# Redesigning a minibinder against the flagellar chaperone FliS

The surface covered by this binder is a largely helical face of FliS, a bacterial flagellar secretion chaperone. It has a hydrophobic middle, charged edges and a loop at the C-terminal end. All structures and binding outcomes here were computed, and none was measured.

Target sequence: MFEPQEGYDAYQFAATQAKAASADPHQLVLMLMDGLLDEIARAEGHILARQYERKGQSINKCLQILGGLDSALDMDKGGELASNLHRLYDYCGQRLFEISVANDVAGFAEVRRILLELKEGWEAMARHPR

Starting binder, 93 residues: DIDEIIKKLKDALKEVDEEIKKLEKKDDDDDDDDDDLEYEILLLKFLRITIRLQIRIYEEYKKNGVVPEYLILLFNFFKSIATYLYREYLASQ

Here is the predicted structure of the unmutated complex.
């Protein structure tokens, strides 16, 4: 039981479960992106309900997921593609931090748009694993 | 002319979207051994995303005179994948 680091441990547990079950790596990325989109939706709901401490918790989970996605990039072998993804993940993290500070609910739309485009690409790869 | 470019891209997007739907129906009806069909669908899906982003880039430039960097990063990412998939497809012919 990894209670002190539940958010990070849950992320690491999901990654380990997918690996141990011989899951498609694209499905792992999709699961993380869905988790990220879910936490963004929770953060939005918390701002609207003026639950700012819970919003901060949701944003922190978003940043942890982004960090995990970013740390999985192979910058040595991935070249320009890995660099572009790193910059996109970094941009999303910066925007989410700014949105959280300002409680700018409208700002989430831009981040969701970026993530949904990336998710569509990963969904295509997951259904056609070649 | 930006408006003409956007129109041509929207026409291309429609054609690609229709081809994906056609091929996905064929793939569902056929066996799961047709790697060339699945590869073509994958290529077209990345091309569709790339065209949609290119349209967004021209629309942003028309409206604001500047394109947000994240759109350029998204476009280049998907364009690079579509280009790679297209080259692999040609090599397999």
């Amino acid at each position: 039981m990894f209670e002190p680091q539940e958010g990070y441990d849950a992320y690491q547990f999901a990654a380990t479960q997918a690996k141990a079950a011989s899951a498609d790596p694209h499905q792992l990325v999709l699961m993380l992106m869905d988790g990220l989109l879910d936490e963004i939706a929770r953060a939005e709901g918390h701002i609207l309900a003026r639950q700012y401490e819970r919003k901060g918790q949701s944003i922190n989970k978003c940043l942890q997921i982004l960090g995990g996605l970013d740390s999985a990039l192979d910058m040595d072998k991935g070249g320009e593609l890995a660099s572009n993804l790193h910059r996109l993940y970094d941009y999303c993290g910066q925007r989410l931090f700014e949105i959280s500070v300002a409680n700018d609910v409208a700002g989430f739309a831009e981040v969701r748009r970026i993530l949904l485009e990336l998710k569509e690409g990963w969904e295509a790869m997951a259904r056609h694993p070649r | 002319d930006i408006d003409e470019i956007i129109k041509k891209l929207k026409d291309a997007l429609k054609e690609v979207d229709e081809e994906i739907k056609k091929l996905e129906k064929k793939d569902d009806d056929d066996d799961d051994d047709d790697d060339d069909l699945e590869y073509e669908i994958l290529l077209l899906k990345f091309l569709r995303i790339t065209i949609r982003l290119q349209i967004r880039i021209y629309e942003e430039y028309k409206k604001n005179g500047v394109v947000p960097e994240y759109l350029i990063l998204l476009f280049n990412f998907f364009k690079s994948i579509a280009t790679y998939l297209y080259r692999e497809y040609l090599a397999s012919q």

The binder's second helix lay along the target from E117 to R130. Its third helix covered target L81, L85, L88, I114 and L118, reaching out to R87 and Y91.

## Trial 1: K45→E + F77→T

Binder K45 rested on target A124, close to the like charge of R127, while binder F77 lay against target L81, L85 and L118. Predicted affinity after the two changes stood above that of the starting design, and both were carried forward.

E45 formed a salt bridge with target R127 and a hydrogen bond to H128, whereas T77 only grazed the leucines. Turning repulsion into attraction plausibly outweighed the lost packing, though the changes were not tested separately.

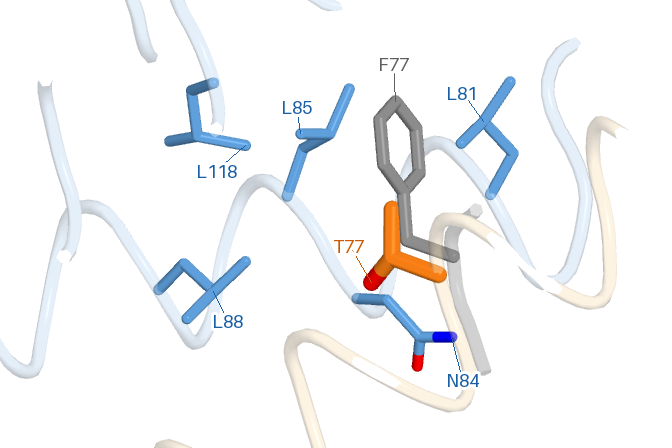
Binder F77→T beside target L81, N84, L85, L88 and L118, with the old side chain gray, the new one orange and target residues blue. The close-ups each come from a single predicted structure, whose polar contacts are dashed; a bond that most other predictions lack is treated as absent in the text.

## Trial 2: T77→F + I81→L

Binder T77 made only glancing contacts, and binder I81 touched target L81. Modelled binding by this variant surpassed that of the best design so far, so both changes stayed.

The restored ring met target L81, N84, L85, L88, L118 and W122, while binder L81 kept the isoleucine's partner. Refilling the hydrophobic patch is the likelier explanation, although the leucine may have contributed.

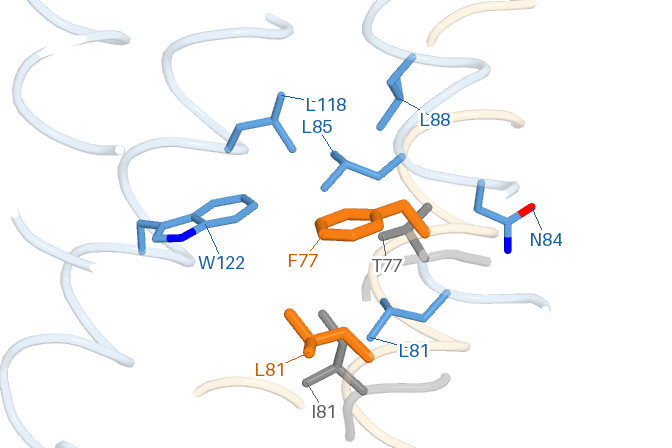
Binder T77→F + I81→L with target L81, N84, L85, L88, L118 and W122.

## Trial 3: F77→Q + F78→L

Binder F77 occupied that patch, and its neighbor F78 lay over target E117, L118 and G121. The best design so far was predicted to be much the better binder of the two.

The variant could not be placed reliably on the target. Removing both rings, one for a polar amide, probably stripped too much from the hydrophobic core.

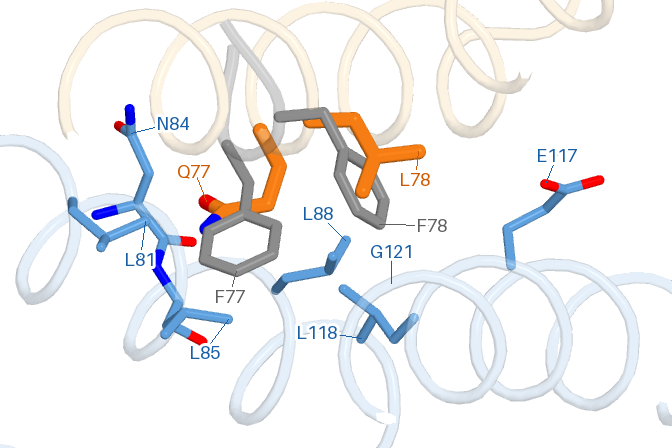
Binder F77→Q + F78→L with target L81, L85, L88, E117, L118 and G121.

## Trial 4: E38→I + L73→I

Binder E38 made a backbone hydrogen bond to target H128, and binder L73 touched target R87, L88 and Y91. In the model, the pair made the binder far inferior to the best design so far.

I38 leaned on H128 without the hydrogen bond, and I73 exchanged Y91 for target N84. Isoleucine branches close to the backbone and may fit this site poorly, but either change could have been responsible.

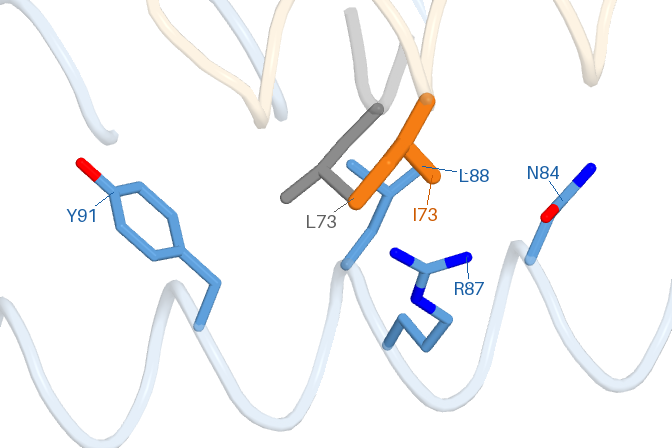
Binder L73→I with target N84, R87, L88 and Y91.

## Trial 5: E38→T + F77→N

Binder E38 had its backbone bond to target H128, and binder F77 sat among the target's leucines. Together, the changes were predicted to hurt binding badly.

No dependable binding arrangement emerged. I suspect the small, polar asparagine in a greasy site, though T38 cannot be cleared.

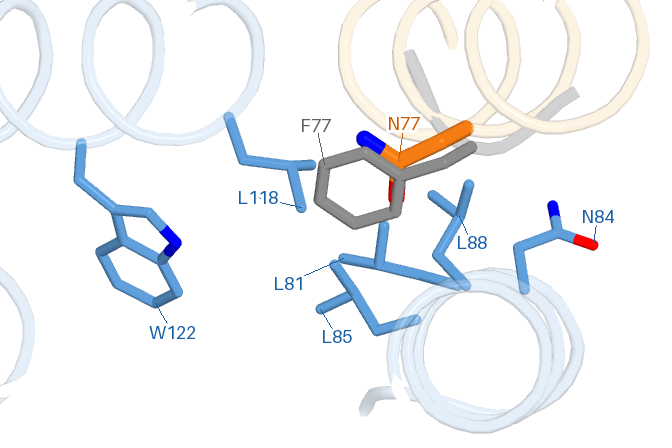
Binder F77→N with target L81, N84, L85, L88, L118 and W122.

## Trial 6: S80→Q

Binder S80 touched target E80 and L81 and hydrogen-bonded to N84. Per the model, glutamine probably impaired recognition of the target.

Q80 kept only the contact with target L81, and binder N76 also lost its backbone bond to target N84. Serine's short reach seems well matched to that asparagine.

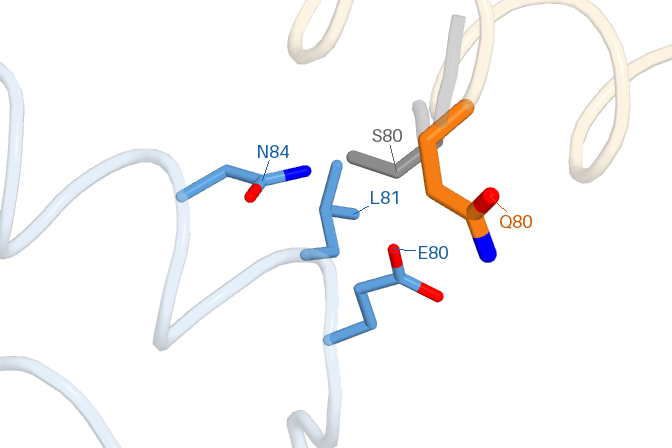
Binder S80→Q with target E80, L81 and N84.

## Trial 7: R52→Y + F77→M

Binder R52 formed a salt bridge with target E120, and binder F77 filled the leucine patch. Computed affinity afterwards stood far below that of the best design so far.

The model found no convincing placement. Tyrosine cannot supply the positive charge, and flexible methionine may be a poor substitute for a flat ring, but their effects could not be separated.

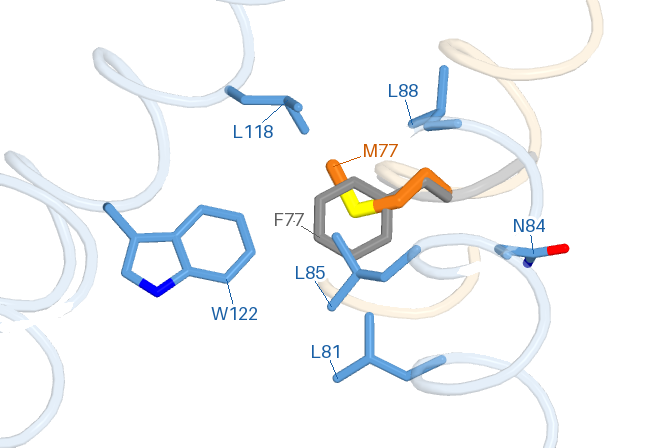
Binder F77→M with target L81, N84, L85, L88, L118 and W122.

## Trial 8: E45→K + L73→I

Binder E45 paired with target R127, and binder L73 touched target R87, L88 and Y91. The variant's predicted binding trailed that of the best design so far.

K45 again put a positive charge beside R127, and I73 again lost Y91. Both may have cost something, consistent with trials 1 and 4.

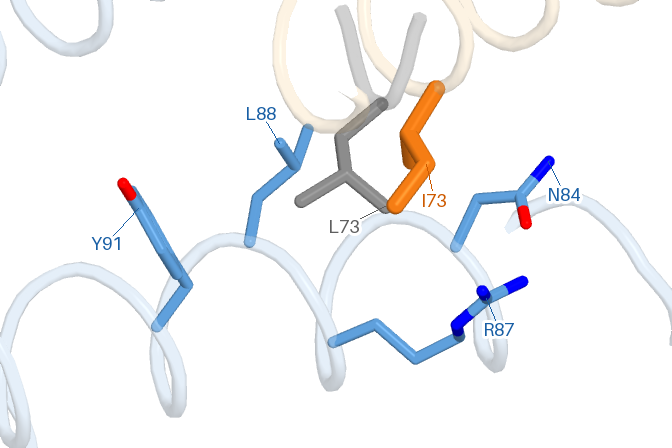
Binder L73→I with target N84, R87, L88 and Y91.

## Trial 9: R52→N + L53→Y

Binder R52 bridged to target E120, while binder L53 just brushed target E117. Of the two designs, the model preferred the best design so far.

N52 found no lasting partner, Y53 remained peripheral, and binder E45 lost its salt bridge with target R127. Giving up arginine beside the acidic patch probably loosened this helix's grip.

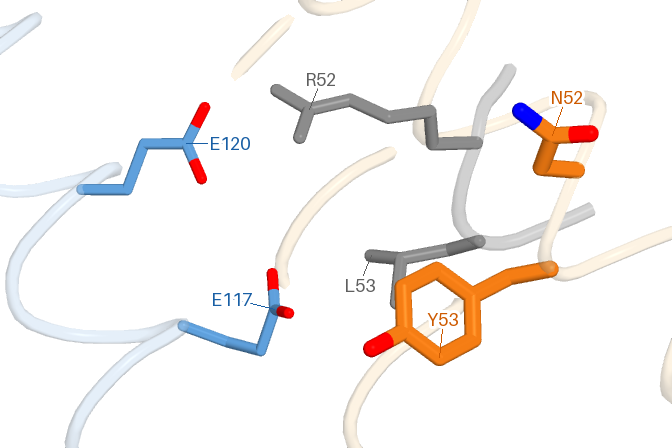
Binder R52→N + L53→Y with target E117 and E120.

## Trial 10: F46→Q

Binder F46 lay across target G121, A124 and M125. In predicted binding, glutamine made the binder superior to the best design so far, and it was carried forward.

Q46 hydrogen-bonded to the backbone of target G121, and binder E45 regained its bond to target H128 as binder E38 lost its own. Glycine leaves the helix backbone accessible, which may make an amide more useful here than a bulky ring.

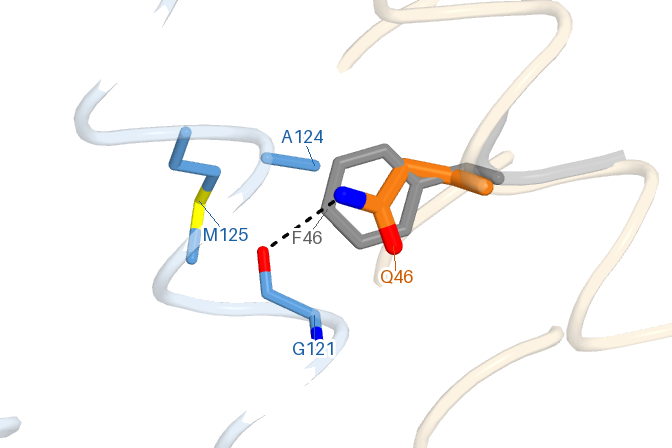
Binder F46→Q with target G121, A124 and M125.

## Trial 11: S80→Q

With Q46 now in place, binder S80 still touched target E80 and L81 and bonded to N84. This time the change was predicted to hurt binding severely.

Q80 hydrogen-bonded to target E80 instead of N84, apparently a poor exchange. The contacts do not explain why the penalty exceeded that in trial 6.

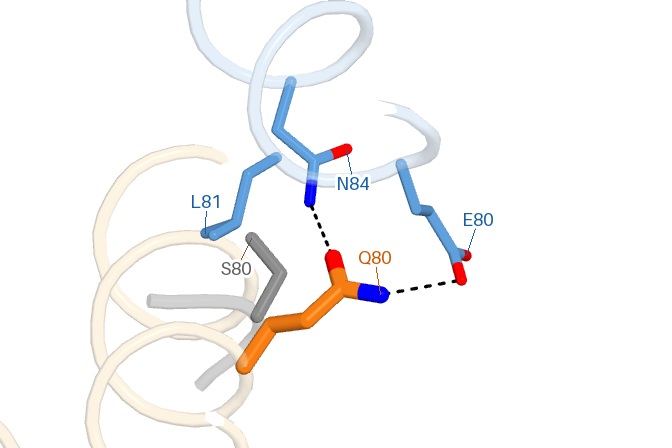
Binder S80→Q with target E80, L81 and N84.

## Trial 12: S80→Q + Y84→E

Binder S80 held its bond to target N84, and binder Y84 rested against target L81. According to the model, the pair probably impaired recognition.

Q80 again lacked the N84 bond, while binder E84 still touched target L81. The loss was milder than with Q80 alone, so the glutamate may have partly compensated, perhaps through the new bond between binder E38 and target H128.

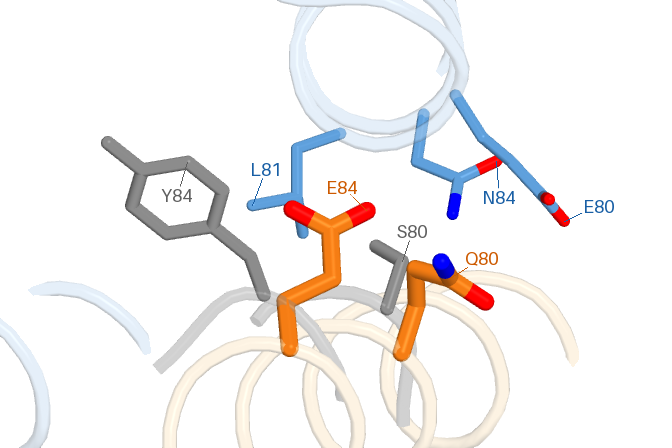
Binder S80→Q + Y84→E with target E80, L81 and N84.

## Trial 13: N76→E

Binder N76 hydrogen-bonded through its backbone to target N84. Predicted affinity after the change stood about level with that of the best design so far, which kept its asparagine.

The bond survived, as one might expect of a main-chain interaction. The new charge lay near target E80, apparently at little cost.

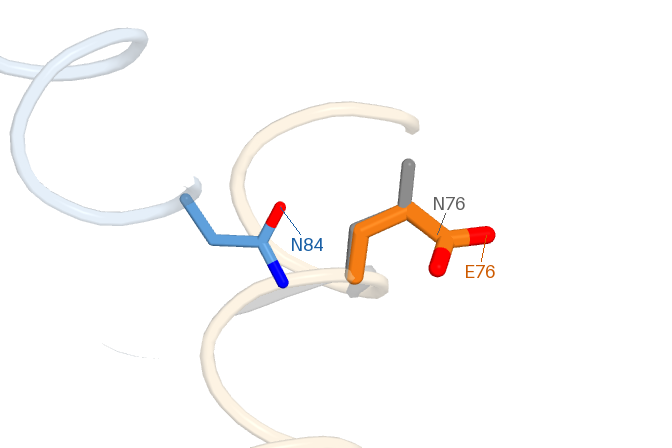
Binder N76→E with target N84.

## Trial 14: E38→Y

Binder E38 now only skimmed target H128. Computed binding by the tyrosine variant fell short of that of the best design so far.

Y38 touched target H128 and R130 and bonded to the H128 backbone, so its own contacts do not explain the loss. Binder R48 did end up near target R127, and that repulsion may have contributed.

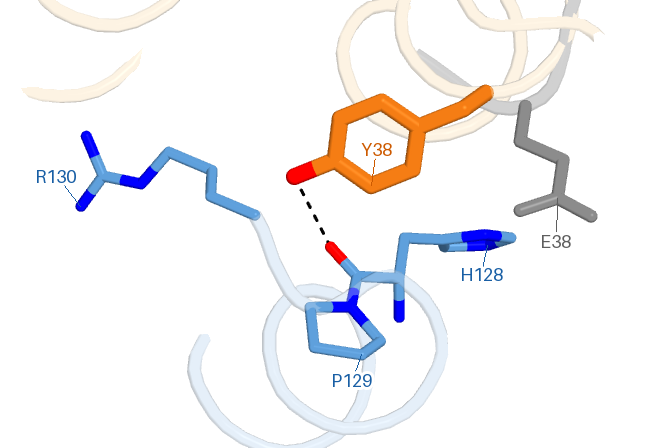
Binder E38→Y with target H128, P129 and R130.

## Trial 15: F78→M

Binder F78 covered target E117, L118 and G121. Between the two designs, the best design so far was the stronger predicted binder by a wide margin.

M78 reached only L118. A broad ring probably covers the shallow surface beside the glycine in a way that narrower side chains cannot, which would also fit trial 3.

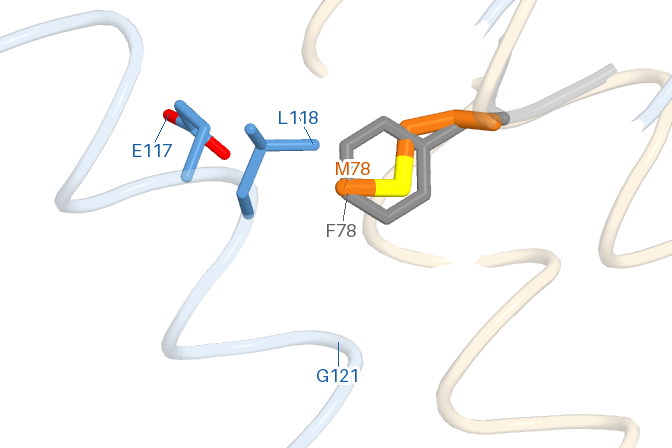
Binder F78→M with target E117, L118 and G121.

## Trial 16: Y39→F + R52→Y

Binder Y39 leaned on target R130, and binder R52 bridged to target E117 and E120. The pair was predicted to leave the binder far inferior to the best design so far.

F39 had no consistent partner, Y52 merely grazed E117, and binder E45 and Q46 lost their hydrogen bonds to the target. The missing salt bridges are a likely cause, though the lost hydroxyl may also have mattered.

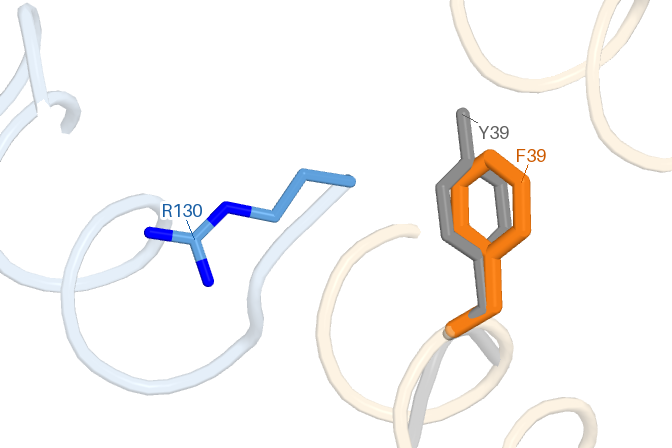
Binder Y39→F with target R130.

## Trial 17: L74→I

Binder L74 nestled among target L88, I114, E117 and L118. The change hurt predicted binding.

I74 kept I114 and E117 but lost both target leucines. The two side chains are equally large, so shape probably mattered, with leucine's more distant branch reaching further into the core.

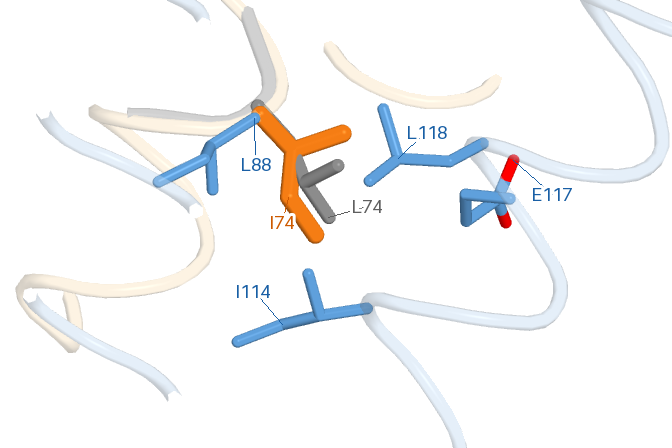
Binder L74→I with target L88, I114, E117 and L118.

## The overall best design

The best design came from trial 10 and differed from the start by K45→E + F46→Q + I81→L. It was predicted to bind far better than the starting design, with a confidently modelled interface.

Final sequence: DIDEIIKKLKDALKEVDEEIKKLEKKDDDDDDDDDDLEYEILLLEQLRITIRLQIRIYEEYKKNGVVPEYLILLFNFFKSLATYLYREYLASQ

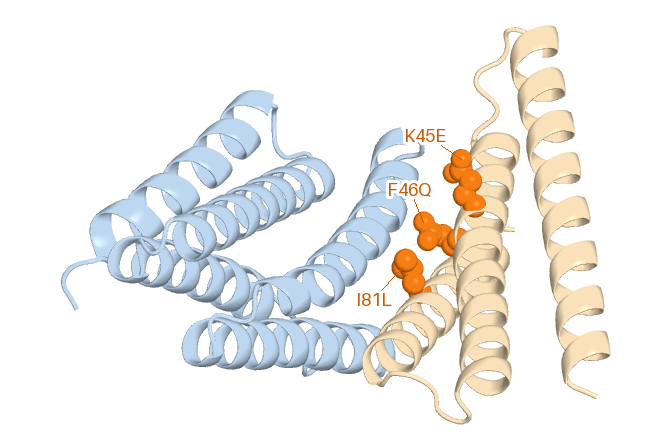
The whole final complex, with the target pale blue, the binder pale orange and side chains that differ from the start shown as orange spheres.

## What this target wants from a binder

The predictions favor a hydrophobic core of binder F77, F78, L74 and L73 over the target's leucine-rich patch. Methionine at 78 and isoleucine at 74 each lowered predicted binding alone. The case for F77 and L73 rests on paired changes, and T77 was tolerated alongside E45.

Around that core, they favor matched polar groups on the binder: glutamate at 45 facing target R127, arginine at 52 facing target E117 and E120, glutamine at 46 for the target's G121 backbone, and serine at 80 for target N84. E45 and R52 were likewise tested only in combination. Binder position 76 accepted either asparagine or glutamate.

The predictions argue against losing the core rings, putting isoleucine in place of the core leucines, and using lysine at 45, a neutral residue at 52, glutamine at 80 or tyrosine at 38.